# Fitting a two-helix minibinder to a guanylate kinase-like domain

A phenylalanine sits in a loop of this target, between an isoleucine and a proline, and both helices of a 64-residue minibinder gather around that greasy stretch. The target is a guanylate kinase-like domain-containing protein from the Patescibacteria group.

Target sequence: MRLINFEMSKFLLLLGASGVGKSTIINELKKLDPRFVYISPFMTRPLREGEDEKVSVDKETFKELEDAGKFVIVNELYGISYGTPYEPIVDAFDSGNFPVLDFPISRLDVVKKIFPGQLYIVYVYPPSLEILRERLKSRPERMRESEEEIERMGESKETFELSVVNHEGHTKEVAETIYRGYLESLTKESKE

Starting binder: QREFIYDLAGRIYRIQRRRFKERAREGDGSESYSEFMRAYFRALRKLLKAEDDEEALALFEELQ

The two are predicted to dock like this:
Amino acid sequence: MRLINFEMSKFLLLLGASGVGKSTIINELKKLDPRFVYISPFMTRPLREGEDEKVSVDKETFKELEDAGKFVIVNELYGISYGTPYEPIVDAFDSGNFPVLDFPISRLDVVKKIFPGQLYIVYVYPPSLEILRERLKSRPERMRESEEEIERMGESKETFELSVVNHEGHTKEVAETIYRGYLESLTKESKE
Amino acid sequence: QREFIYDLAGRIYRIQRRRFKERAREGDGSESYSEFMRAYFRALRKLLKAEDDEEALALFEELQ
């Protein structure tokens, strides 16, 4: 009897500082292949401009959802809770789709523990810290978040399948690089 | 706090994935990946509700 070769979908994890262009990369990925599905996090802060695909709930609702077992991963950053819902992930795998998660470096170790062999991890760098600071100069809250993520990255011993630089005007090429690497990872048998 | 629970979850994942691969290999190919993932998510949800390491270990032994 032969082993069944499972070319299973993986989580595409996109890491990187706020303002580095992860949402634009995700949009380009969806244009390249409509099987990419962004997994919308729940969070306890108001939506920011352009956050149409995230879900804002109050703390009581968040707690109710958490207690009902609706989240596979819960994070807290800056007093804000974030929940990754499990049902859209299962639906994506069931449909042969590619779930995409926007995720902080500080919780990567947890995801690696609970989904061993099912991650394709990409770290997205800005072209330079100077460019990132210029993008965020009018948004000090986001600049603080970005600086803390960069600091955590500098202290981290975590490894990634891919690191990319999101050069201005080249997000389409960055997405193509991620796409090729992701597809290649699906054709290899996972070791656990 | 939660590190022990996460370690147990990963162990359940590996056990259930191995069993799924064995059933799929020996069966007629009707086993679905989504059914495996749903079973794992049910186990994960139970483990995440554990209030301490002793409860988590008891749930792990029941779930494996």

Nothing here was measured in the lab: the structures and the effects on binding are all computational predictions.

That phenylalanine is the target's Phe115. The binder's first helix runs past target residues Lys113, Ile114, Pro116 and Gln118. Its second helix covers Phe93, Val90 and Tyr86 on the target and reaches Phe115 through its own Tyr40 and Phe41. Every change is made in the binder, and each mutant is compared with the baseline, the best design up to that point.

## 1. Y13F

Y13F is predicted to boost binding greatly. Tyr13, in the first helix, lies against the target's Pro116 and Gln118 and hydrogen-bonds to the latter. Phenylalanine gives up that bond, keeps both neighbors and also reaches Phe115. Elsewhere in the binder, Met37 now meets Phe115 too, and Arg17 gains a hydrogen bond to the backbone of Pro116.

Removing the hydroxyl probably lets the ring settle more snugly against this nonpolar loop. The mutant becomes the baseline.

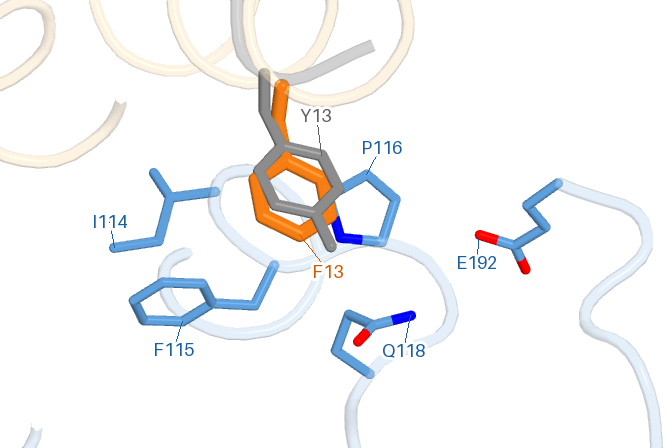
Y13F beside the target's Phe115, Pro116 and Gln118, with the old side chain in gray, the new one in orange and target residues in blue. Throughout, dashed lines are the polar contacts of just the one model drawn; some don't hold up in repeat predictions, and the text doesn't count them.

## 2. Y33F and R45F

Together, Y33F and R45F score above the baseline. Both are in the second helix. Phe33 keeps the tyrosine's contacts with target residues Ser9 and Phe93 but loses its hydrogen bonds to Gln118 and the Ser9 backbone. Position 45 trades the target's Tyr86 for Ala68 while staying on Gly69.

Less polar side chains may be cheaper to bury here, though neither change can be credited separately. Both are carried forward.

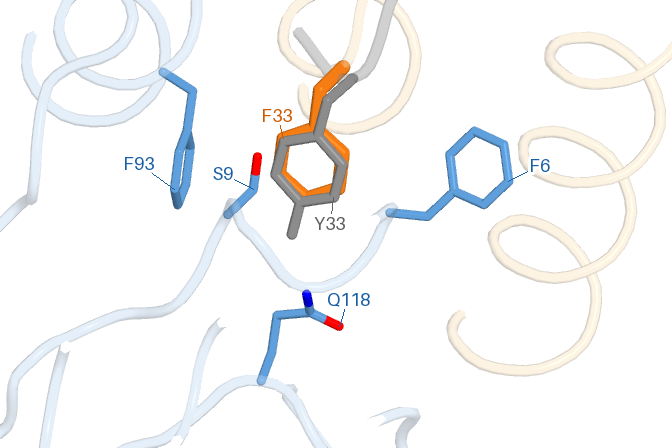
Y33F with the target's Ser9, Phe93 and Gln118.

## 3. G10T and F13L

With G10T and F13L, the binder is far less likely to bind, by the model. No reliable arrangement of the complex emerges, so there are no new contacts to read. In the baseline, Gly10 of the first helix only grazes the target's Lys113 and Pro116. A branched threonine might crowd that gap, or leucine might fill the space of Phe13 poorly. The pair is dropped.

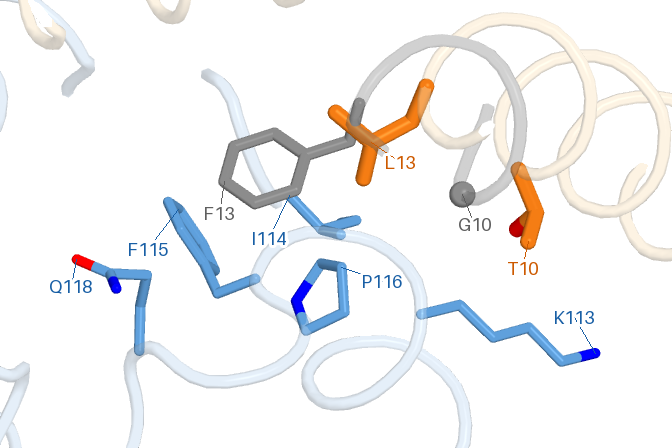
G10T and F13L near target residues Lys113, Phe115, Pro116 and Gln118.

## 4. F45Q

F45Q leaves predicted affinity about where it was. Glutamine stays on the target's Gly69, lets go of Ala68 and adds a hydrogen bond to the backbone of Phe71. An amide serving about as well as a ring suggests that this spot does not demand an aromatic. The baseline keeps Phe45.

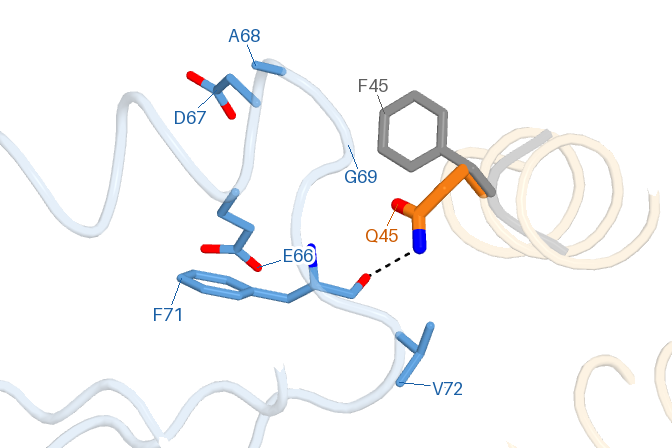
F45Q next to the target's Ala68, Gly69 and Phe71.

## 5. R17H

R17H is expected to reduce affinity. From the first helix, Arg17 hydrogen-bonds to the target's Gln118 and to the backbones of Pro116 and Glu192. Histidine merely brushes target residues Phe6 and Gln118. The binder also loses the salt bridge from its Glu3 to Lys113 and the contact from its Met37 to Phe11.

Histidine likely lacks the reach and the multiple hydrogen-bond donors that let arginine join three partners. Arg17 stays.

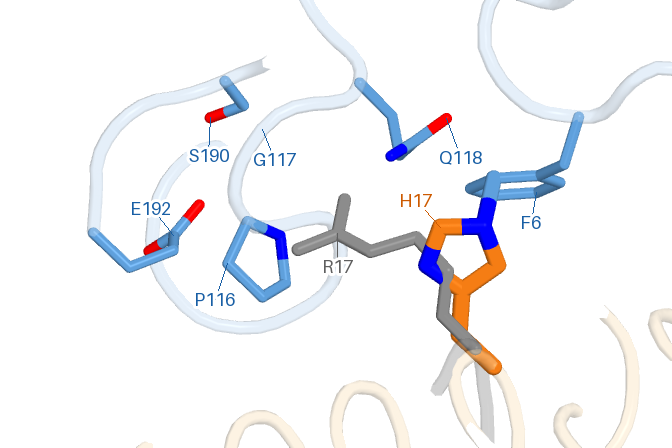
R17H among target residues Phe6, Pro116, Gln118 and Glu192.

## 6. R38T

R38T scores level with the baseline. Arg38, in the second helix, looks busy: it rests on the target's Tyr86 and Val90, hydrogen-bonds to Tyr86 and forms a salt bridge with Glu87. Threonine retains only a faint touch on Val90. Those polar contacts seem to be worth little, perhaps because water competes for them. The change is not kept.

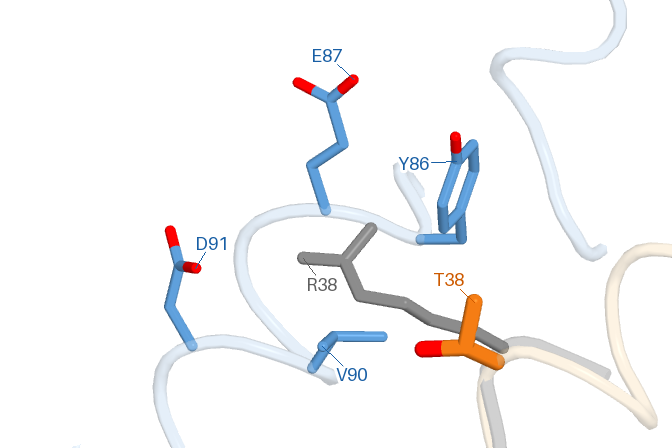
R38T facing the target's Tyr86, Glu87 and Val90.

## 7. F13K, S34Y and M37Y

Combining F13K, S34Y and M37Y is predicted to destabilize the complex severely. The model cannot place this binder with any certainty. Lysine puts a charge where Phe13 met the target's nonpolar loop. In the second helix, bulky tyrosines replace Ser34, which sat on the target's Phe93 and Asp94, and Met37, which nestled among Phe11, Phe93 and Phe115. Any of the three could be responsible, and none is adopted.

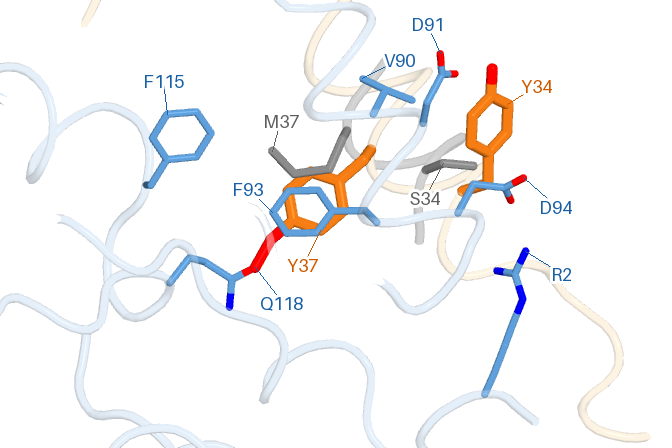
S34Y and M37Y near target residues Phe93, Asp94 and Phe115.

## 8. E31A, S32T and S34A

E31A, S32T and S34A are together expected to enhance affinity. Positions 31 and 32 lie in the loop between the binder's helices. The first has no lasting target contact before or after, and the second loses a glancing one with Asp94. Ala34 still sits on the target's Phe93 and Asp94, without serine's hydrogen bond to Asp94.

The contacts do not explain the gain. Alanine may steady the start of the second helix, or the altered loop may help. All three changes enter the baseline.

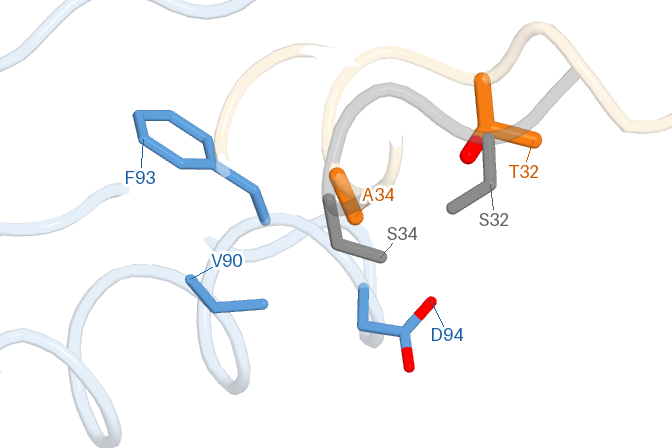
S32T and S34A beside the target's Val90, Phe93 and Asp94.

## 9. R42E

R42E makes no real difference to predicted binding. Neither residue at this second-helix position holds a steady contact with the target, which is probably why even a charge reversal passes unnoticed. The baseline is unchanged.

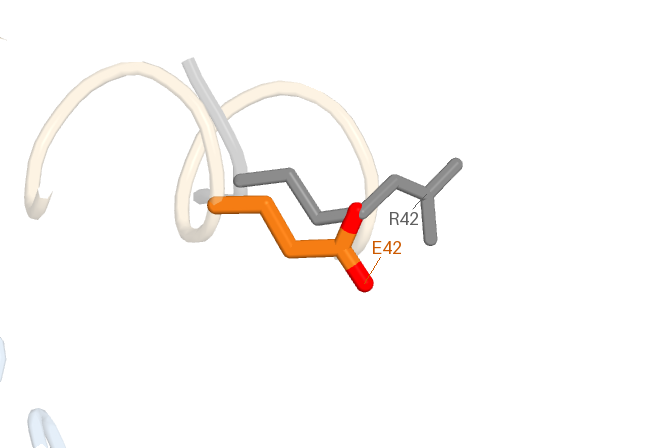
R42E, with no target residue near enough to be drawn.

## 10. Y6W, K21V and Y40M

The mutant carrying Y6W, K21V and Y40M scores far below the baseline. It has no trustworthy bound structure, so only the old contacts offer clues. In the binder's first helix, Tyr6 lies across the target's Val110, Lys113 and Ile114, and Lys21 touches Ile4. In the second, Tyr40 presses on Phe115 and hydrogen-bonds to the backbone of Ile114.

Methionine cannot replace that hydroxyl, tryptophan may be too large and valine too short. The blame cannot be divided, and all three are discarded.

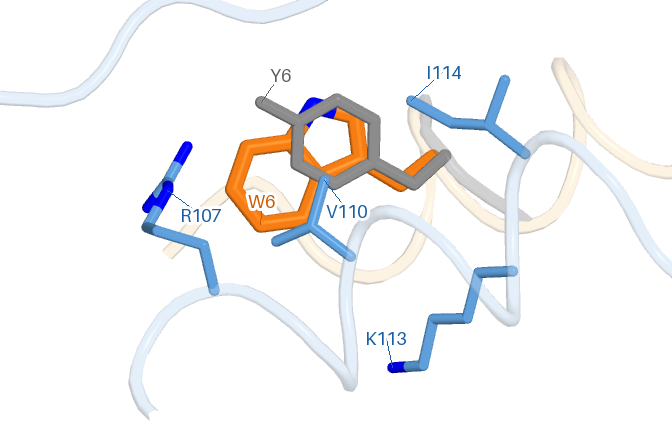
Y6W against target residues Val110, Lys113 and Ile114.

## 11. R17I, A34N and Y40F

R17I, A34N and Y40F together sharply diminish predicted binding. How this binder would sit on the target is left unresolved. Isoleucine cannot make Arg17's hydrogen bonds, and phenylalanine lacks the hydroxyl that ties Tyr40 to the target's Ile114 backbone. Asparagine adds a larger, polar group beside the target's Phe93.

The earlier histidine result makes position 17 a suspect, but the other two may contribute. The baseline stands.

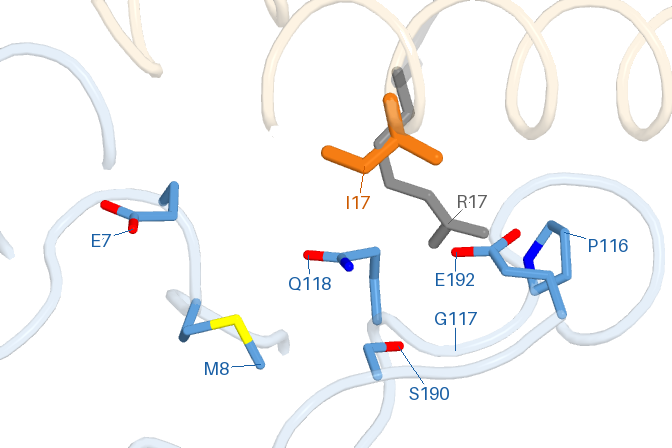
R17I with the target's Pro116, Gln118 and Glu192.

## 12. D7E

By the model, D7E is about as likely to bind as the baseline. Asp7, in the first helix, forms a salt bridge with the target's Lys113. The longer glutamate preserves it and also leans on the lysine. Either acid appears to do the job, and Asp7 remains.

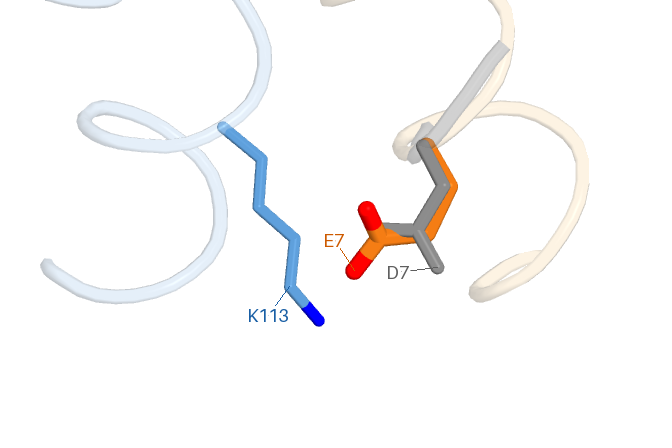
D7E opposite the target's Lys113.

## 13. R17Y

R17Y is expected to reduce affinity drastically. Tyrosine lies against the target's Met8 and makes none of arginine's hydrogen bonds to Pro116, Gln118 or Glu192. As a lone change, it shows clearly that position 17 matters. A rigid ring, even with a hydroxyl, seems a poor substitute for a flexible, charged side chain among these polar groups. It is not retained.

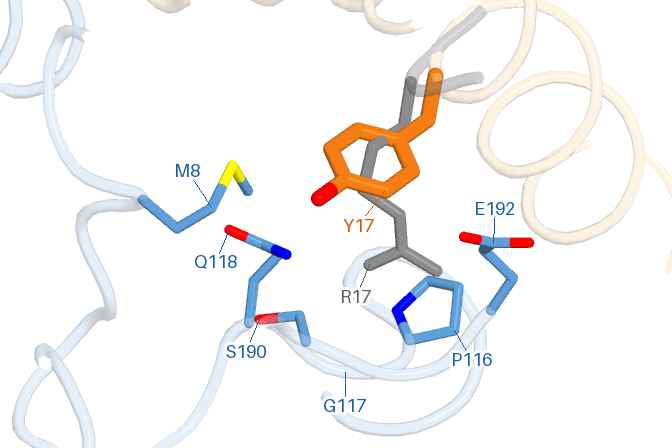
R17Y near target residues Met8, Pro116, Gln118 and Glu192.

## 14. R14L and M37L

R14L with M37L is predicted to leave the stability of the complex essentially unchanged. Leu14, in the first helix, rests on the target's Pro116 as arginine did. Leu37 keeps Phe93 but no longer reaches Phe11 or Phe115. The binder's Ala34 also slips off Phe93, and its Arg17 loses both backbone hydrogen bonds.

The contacts do not explain why these losses cost so little, and they caution against treating every Arg17 bond as essential. Neither leucine is carried forward.

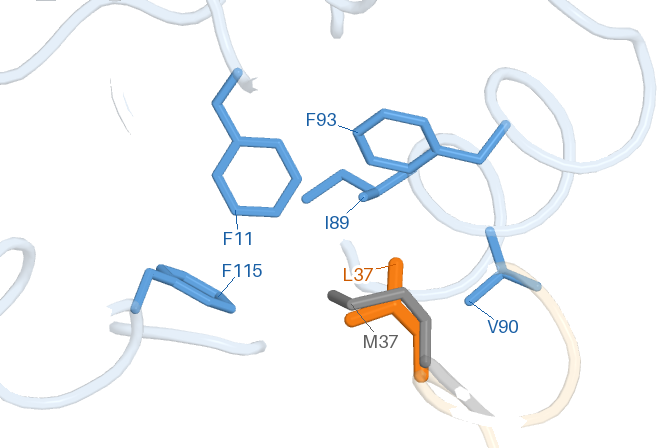
M37L among the target's Phe11, Phe93 and Phe115.

## 15. A39R

A39R scores on a par with the baseline. This second-helix position makes no persistent target contact as alanine or as arginine, so the added length and charge presumably go into solvent. Ala39 stays.

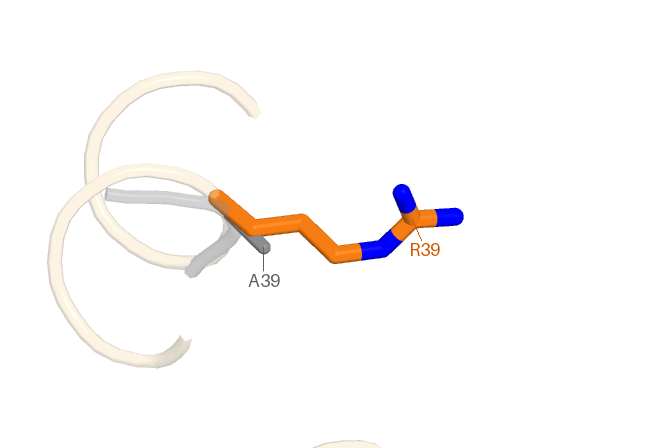
A39R, with no target residue within drawing range.

## 16. G10N, F13I and F33Y

A large loss of binding is predicted for G10N, F13I and F33Y together. The model finds no dependable placement for the binder. Asparagine adds bulk close to the target's Lys113 and Pro116, and isoleucine removes the ring that met Phe115, Pro116 and Gln118.

Tyr33 was present in earlier designs that did settle on the target, so suspicion falls more on positions 10 and 13, without separating them. The mutant is set aside.

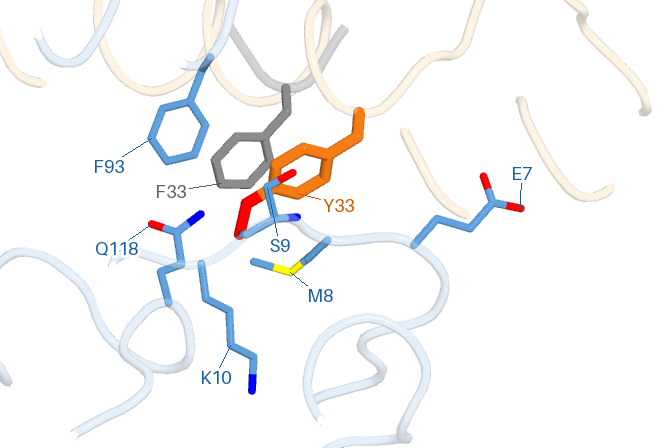
F33Y beside target residues Ser9, Phe93 and Gln118.

## 17. R17F and R38Q

R17F with R38Q is much less likely to bind, by the model. Phe17 touches the target's Gln118 but has no side-chain donors to replace arginine's hydrogen bonds. Gln38 keeps the contact with the target's Val90. Since position 38 tolerated threonine and position 17 fared badly with other rings, R17F is the likelier cause. Neither change is kept.

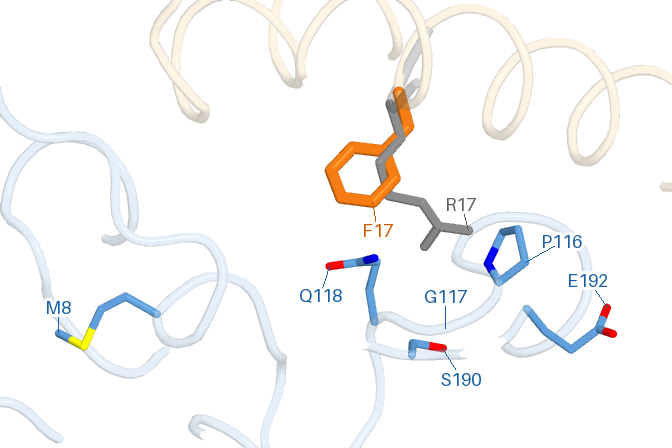
R17F with the target's Met8, Pro116, Gln118 and Glu192.

## What this target wants from a binder

The best design is mutant 8, which carries Y13F, E31A, S32T, Y33F, S34A and R45F. It scores far above the starting binder, and its interface is predicted with confidence.

Final binder: QREFIYDLAGRIFRIQRRRFKERAREGDGSATFAEFMRAYFRALFKLLKAEDDEEALALFEELQ

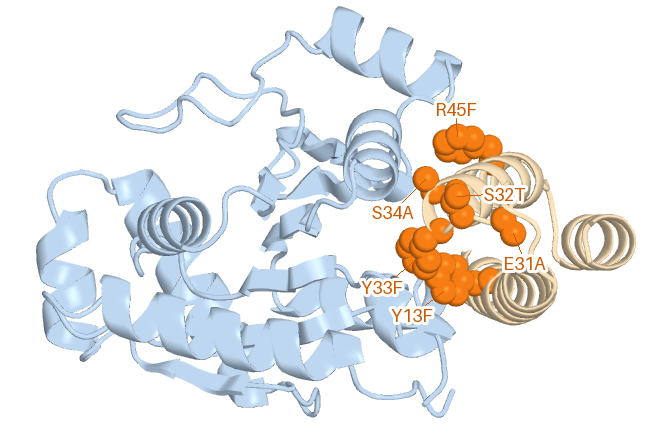
The whole final complex, with the target in pale blue, the binder in pale orange and side chains that differ from the start as orange spheres.

The predictions favor a nonpolar core around the target's Phe115, Pro116 and Phe93. Phenylalanine at binder position 13 is the best-supported gain, and position 37 suits methionine or, alongside R14L, leucine. Phe33 and a small Ala34 belong to favorable combinations, though neither was tested alone. Phe41 spans target residues Val72, Tyr86, Ile89, Val90 and Phe115, but was never varied.

Among the binder's polar contacts, the predictions most clearly favor Arg17, which faces the target's Gln118 and nearby backbone. An acid of either length at position 7 pairs with Lys113. Tyr6, Gly10 and Tyr40 are prudent to keep, although they were only changed in groups. Positions 38, 39, 42 and 45 each accept a very different side chain with little predicted effect.

The model disfavors swapping Arg17 for a ring, and every mutant that replaced Phe13 did far worse, always with other changes present. Polar contacts are not worth preserving for their own sake: each step forward gave up at least one hydrogen bond.